Side-chain replacements in a nanobody against a RidA family protein

The surface covered by this nanobody was a patch of helices and adjoining glycine-rich loops on a RidA family protein from an Alphaproteobacteria bacterium. All structures and binding changes described here were computed from predicted interfaces, and none was measured.

Target sequence: MRRSVIERLSPEGLYKLRDAGGRAYPQVIRVSQGTQIYLSGLVAVDADGNLIGENDMAAQATAVYENIGRVLAVVGAGPGNAVSCKVFATDLDSYRQHGSSVAGAFFGGSRPTSTVVEVIRLADPRYLIDVQVIAVVDRE

Starting nanobody: EVQLVESGGGLVQAGGSLRLSCVASGITFTEPLNAWYRQPPGNERDWVATIFPRVVADADSVKGRFTVSRDNAKNTLYLQMNSLEPEDTATYYCWDMKHKIWGQGTLVTVSS

Numbering runs sequentially along each chain and follows no antibody scheme. At the start, the binder's CDRs lay mostly along the target helix carrying Glu66, Arg70 and Ala73. Its framework met the loops, with Trp47 against target Gly78 to Gly80 and Glu44 to Asp46 against target Gly109 to Arg111.

1. His99→Asn and Lys100→Gln, both in CDR3, ranked better than the starting design. Position 99 had no steady target contact before or after, and Gln100 only grazed target Thr62 and Val102, whereas the lysine had rested on Thr62. Elsewhere, binder Tyr37 and Trp95 gained packing against target Phe106 and Ala105, respectively, while some other contacts lapsed. Neither replacement could be credited alone, and both were kept.

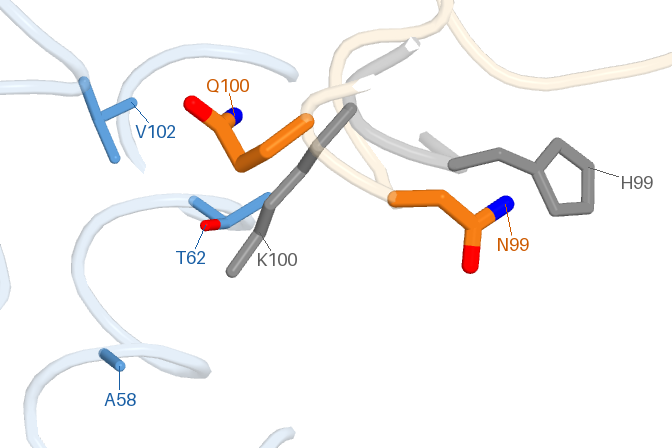
His99→Asn and Lys100→Gln near target Ala58, Thr62 and Val102, with old side chains gray, new ones orange and target residues blue. The close-ups each come from a single predicted structure, whose polar contacts are dashed; the text counts only contacts that most of the models share.

2. With Pro32→Phe in CDR1 and Met97→Glu in CDR3, the modelled interaction got far weaker. The mutant could not be placed reliably on the target. Met97 had lain against target Tyr65, Glu66 and Phe106, a plausibly poor setting for a negative charge, but the loss of the proline could also have been responsible.

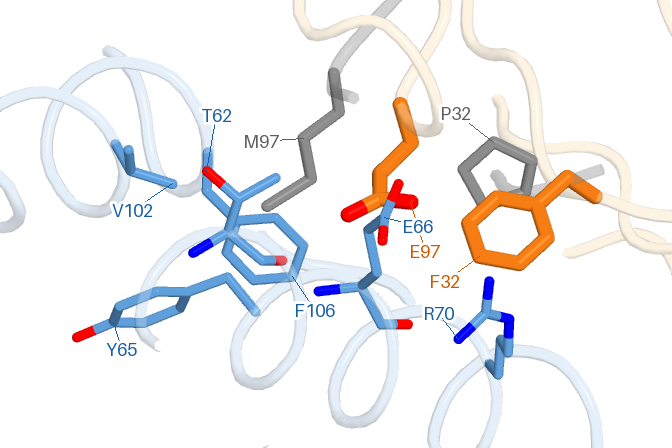
Pro32→Phe and Met97→Glu laid onto the earlier pose, with target Tyr65, Glu66, Arg70 and Phe106.

3. Pro32→Phe alone came out far behind in the prediction. Proline had made no steady target contact, while phenylalanine reached target Ala58 and Ala59 with the binder in a different pose. Proline restricts the backbone, so it may have contributed by shaping CDR1.

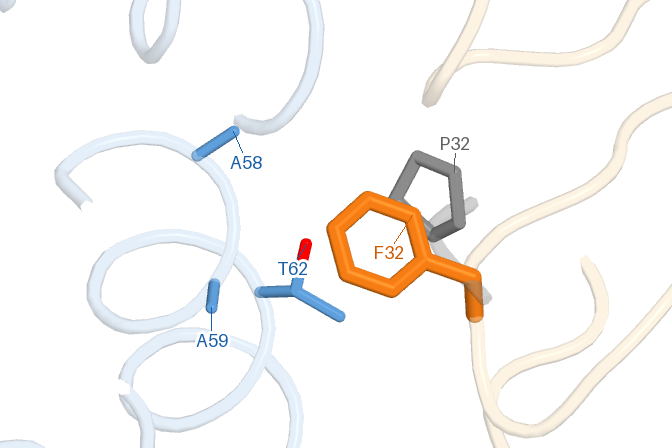
Pro32→Phe beside target Ala58, Ala59 and Thr62, with the old binder laid onto the new pose.

4. Thr50→Gly in CDR2 ranked worse than the best design so far. Threonine had just brushed target Ala73 and Pro79, and glycine gave up even that. Nearby, binder Phe52 gained contact with target Ala73, and binder Val55 lost target Val74. Removing the side chain may have left a gap or loosened CDR2.

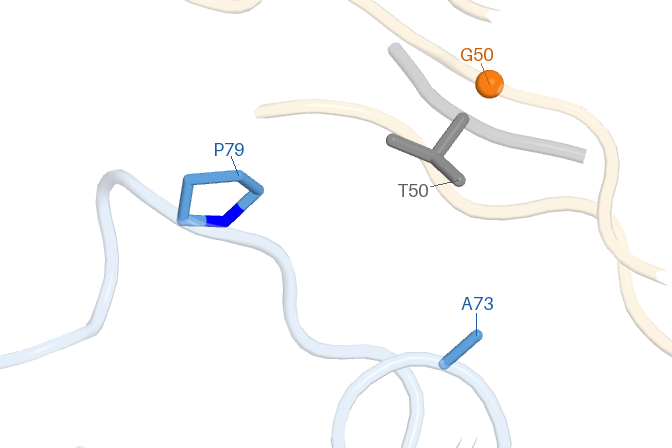
Thr50→Gly beside target Ala73 and Pro79.

5. Val55→His in CDR2 made the modelled interaction stronger and was carried forward. Both side chains sat against target Ala73 and Val74, so the contacts did not explain the gain. Possibly the flat ring covered these small hydrophobic residues while offering a polar edge to water.

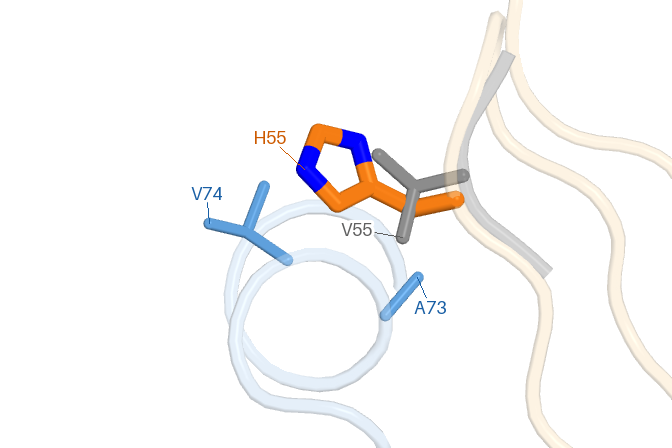
Val55→His beside target Ala73 and Val74.

6. The CDR2 pair Phe52→Trp and His55→Leu ranked worse. Leucine retained histidine's partners, but tryptophan met target Glu66, Gly69 and Arg70, where phenylalanine had met Arg70 and Val74. Binder Leu33 lost its contacts with target Glu66 and Arg70. The larger ring may have crowded it out, although the two replacements were not separated.

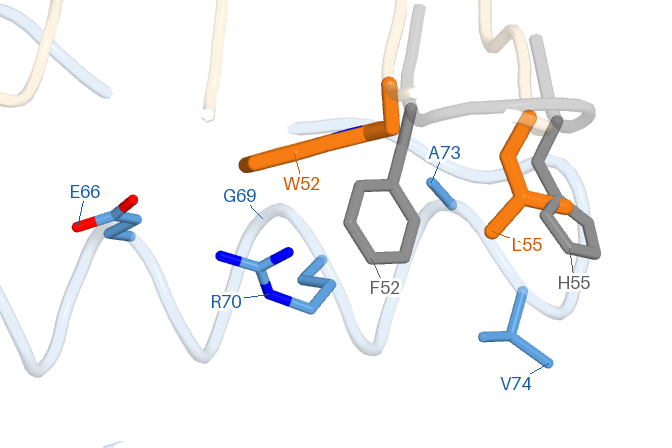
Phe52→Trp and His55→Leu with target Glu66, Gly69, Arg70, Ala73 and Val74.

7. Combining Thr50→Arg in CDR2 with Lys98→Ser in CDR3 put the mutant far behind in the prediction. No dependable pose emerged. A long, charged arginine may have fitted badly by target Ala73 and Pro79, and serine lacked the long chain that lysine had laid against target Glu66.

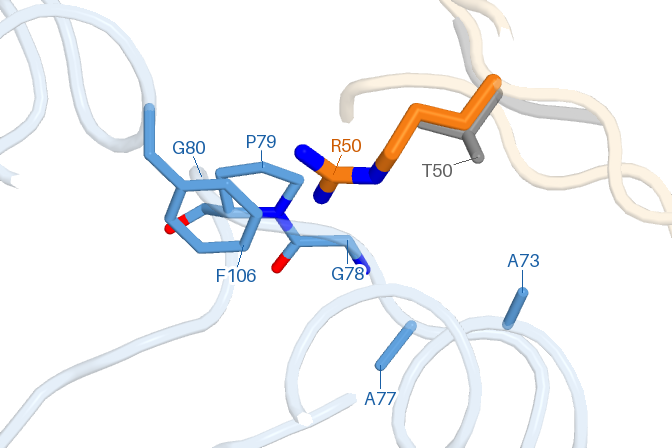
Thr50→Arg laid onto the earlier pose, near target Ala73, Pro79 and Phe106.

8. The mutant carrying Phe52→Met and Met97→Gln ranked far worse. Its placement was too uncertain to read contacts from. It gave up an aromatic ring over target Arg70 and Val74 and put a polar amide at the position that had faced target Tyr65 and Phe106. Either change could have cost hydrophobic packing.

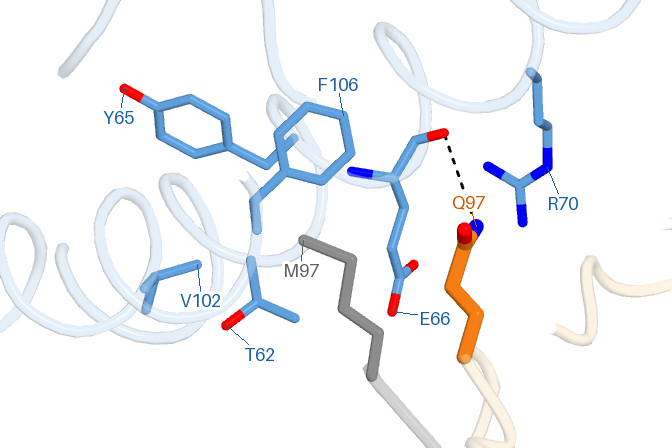
Met97→Gln with target Tyr65, Glu66, Val102 and Phe106.

9. After His55→Tyr and Gln100→Glu, the modelled interaction got weaker. The binder adopted another pose, with Tyr55 on target Gly69, Arg70 and Phe106, away from histidine's place on Ala73 and Val74. Glu100 lacked even glutamine's light contact with the target. The bulkier ring or the added charge might have prompted the move.

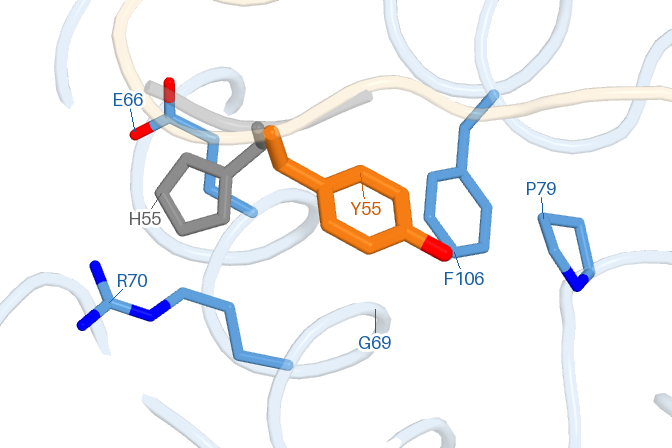
His55→Tyr near target Gly69, Arg70 and Phe106, with the old binder laid onto the new pose.

10. Thr50→Gln together with Phe52→Lys ranked far worse. The prediction settled on no reliable arrangement. Lysine would have brought a positive charge toward target Arg70, where the ring had rested, and glutamine may have been too long for position 50.

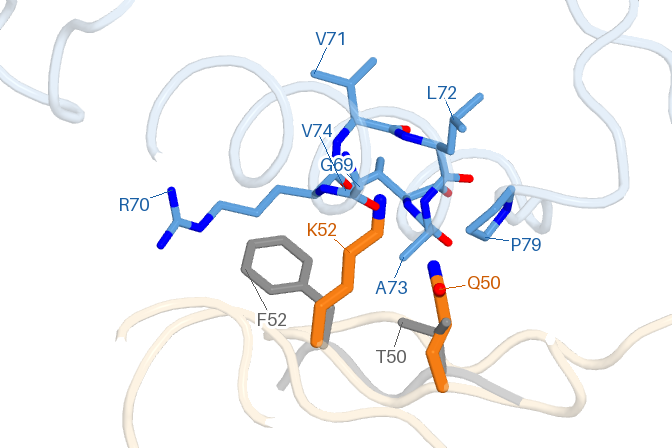
Thr50→Gln and Phe52→Lys laid onto the earlier pose, with target Arg70, Ala73, Val74 and Pro79.

11. Leu33→Asp in CDR1 plus Thr50→Trp came out behind in the prediction. Leucine had covered target Glu66, Gly69 and Arg70, whereas aspartate formed a salt bridge with Arg70 but sat near the like charge of Glu66. Tryptophan spread over target Gly69, Gly78, Pro79 and Phe106 and hydrogen-bonded to the Ala77 backbone. Binder Trp47, Phe52 and Met97 each lost a partner, so repulsion and disturbed packing may have outweighed the new contacts.

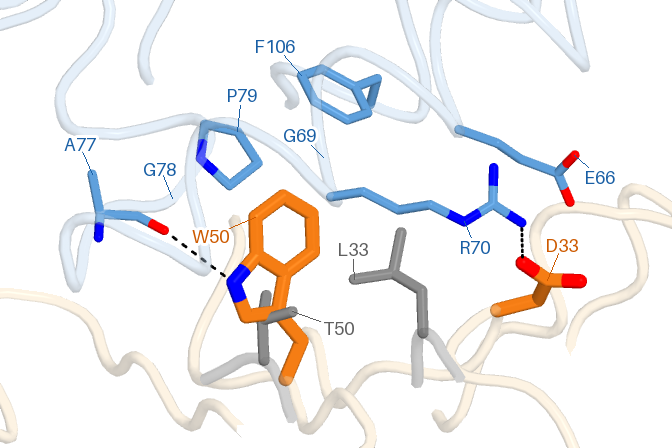
Leu33→Asp and Thr50→Trp with target Glu66, Arg70, Ala77, Pro79 and Phe106.

12. With Met97→Ile and Lys98→Arg in CDR3, the mutant came out ahead in the prediction, and both replacements were kept. Isoleucine stayed against target Tyr65 and Glu66 but no longer reached Phe106. Arginine preserved lysine's packing against target Glu66 and added a salt bridge to it, despite lying near the target's positive Arg70. That bridge was a plausible source of the gain, though no mutant isolated it.

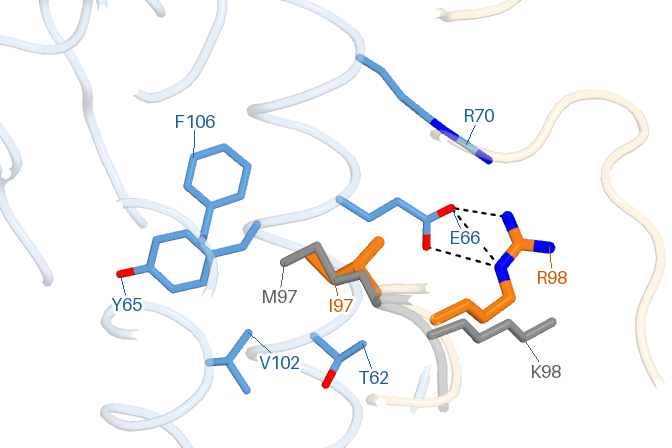
Met97→Ile and Lys98→Arg with target Tyr65, Glu66, Arg70 and Phe106.

13. His55→Tyr and Val56→Thr in CDR2 left the modelled interaction far weaker. Position 55 moved from target Ala73 and Val74 to Glu66 and Gly69, and position 56 lost its faint contact with target Ala73 and Gly76. Binder Leu33 also came off target Gly69 and Arg70. As in mutant 9, tyrosine left histidine's site, which suggested a poor fit, although both mutants carried a second replacement.

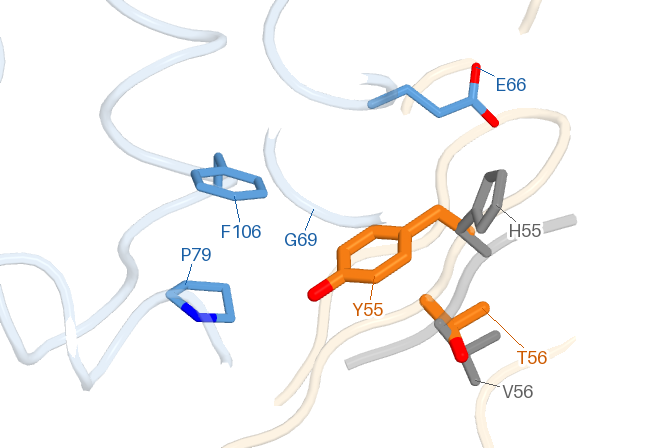
His55→Tyr and Val56→Thr near target Glu66 and Gly69, with the old binder laid onto the new pose.

14. Ile97→Thr ranked far worse than the best design so far. There was no trustworthy pose to inspect. Threonine is branched like isoleucine but smaller and polar, which pointed to a need for hydrophobic bulk against target Tyr65 and the carbon chain of Glu66.

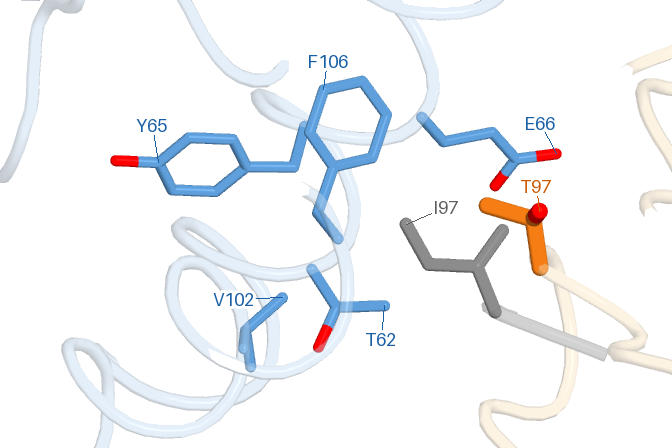
Ile97→Thr laid onto the earlier pose, with target Tyr65, Glu66 and Phe106.

15. Pro53→Glu in CDR2 ranked better and was carried forward. Neither residue made steady contact with the target, so the contacts offered no explanation. An effect on loop shape or overall charge was possible.

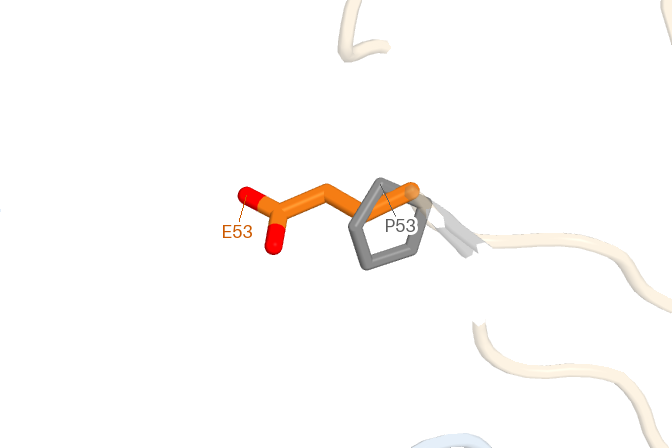
Pro53→Glu, with no target residue close enough to be drawn.

16. Ile97→Asn weakened the modelled interaction. Asparagine hydrogen-bonded to the backbone of target Thr62 and still touched Glu66, but lost Tyr65. Binder Trp95 and Arg98 also lost packing against target Phe106 and Glu66, respectively, while binder Trp102 gained target Ala105. The new hydrogen bond apparently did not repay the lost packing.

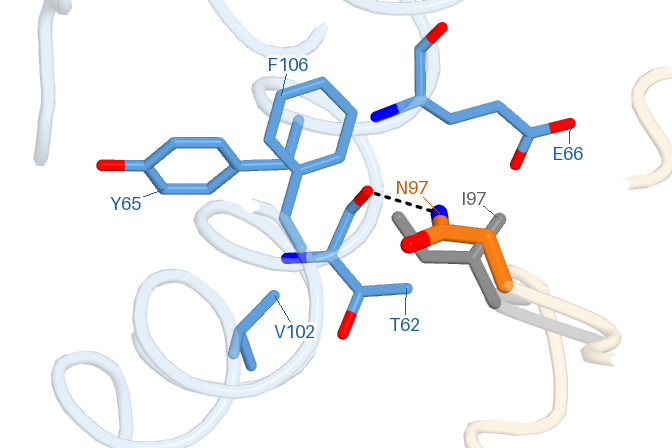
Ile97→Asn with target Thr62, Tyr65, Glu66 and Phe106.

17. Phe52→Tyr came out about level in the prediction and was not adopted. Both rings lay against target Arg70 and Val74, suggesting that the ring did the work and the hydroxyl was merely tolerated.

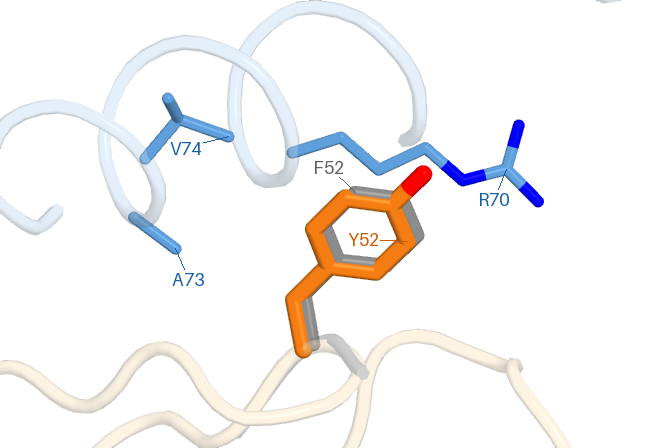
Phe52→Tyr beside target Arg70, Ala73 and Val74.

The best design overall was mutant 15, which ranked far better than the start and had a confidently predicted interface. It carried Pro53→Glu, Val55→His, Met97→Ile, Lys98→Arg, His99→Asn and Lys100→Gln.

Final nanobody: EVQLVESGGGLVQAGGSLRLSCVASGITFTEPLNAWYRQPPGNERDWVATIFERHVADADSVKGRFTVSRDNAKNTLYLQMNSLEPEDTATYYCWDIRNQIWGQGTLVTVSS

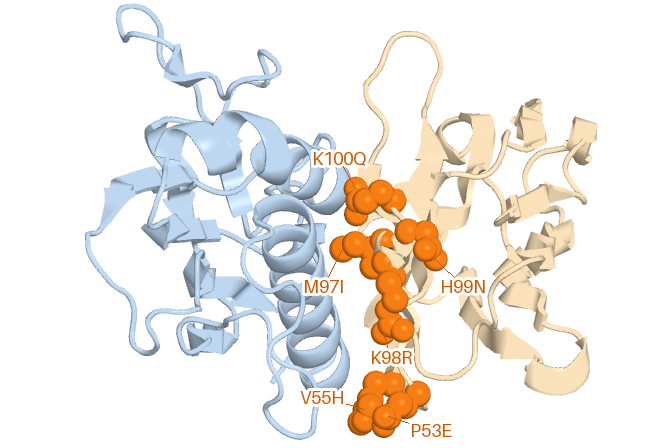
The final complex, with the target pale blue, the binder pale orange and side chains that differ from the start as orange spheres.

Against the target's helices, the predictions favored hydrophobic side chains of moderate size. These were binder Leu33 over target Gly69, phenylalanine or tyrosine at 52 over target Arg70 and Val74, and isoleucine or methionine at 97 against target Tyr65. They also favored histidine at 55 over target Ala73 and Val74 and, in combination with Ile97, arginine at 98 beside target Glu66. Binder Tyr37 and Trp95 covered target Phe106, and binder Glu44 to Trp47 held the loops, though none of these was varied.

The predictions disfavored polar residues at binder position 97, phenylalanine in place of Pro32 and glycine in place of Thr50. Larger residues at 50, aspartate at 33, tryptophan or nonaromatic residues at 52, and tyrosine or leucine at 55 also fell behind, but were tested only alongside other replacements. In general, the predictions favored preserving the existing pose and packing over adding contacts at their expense.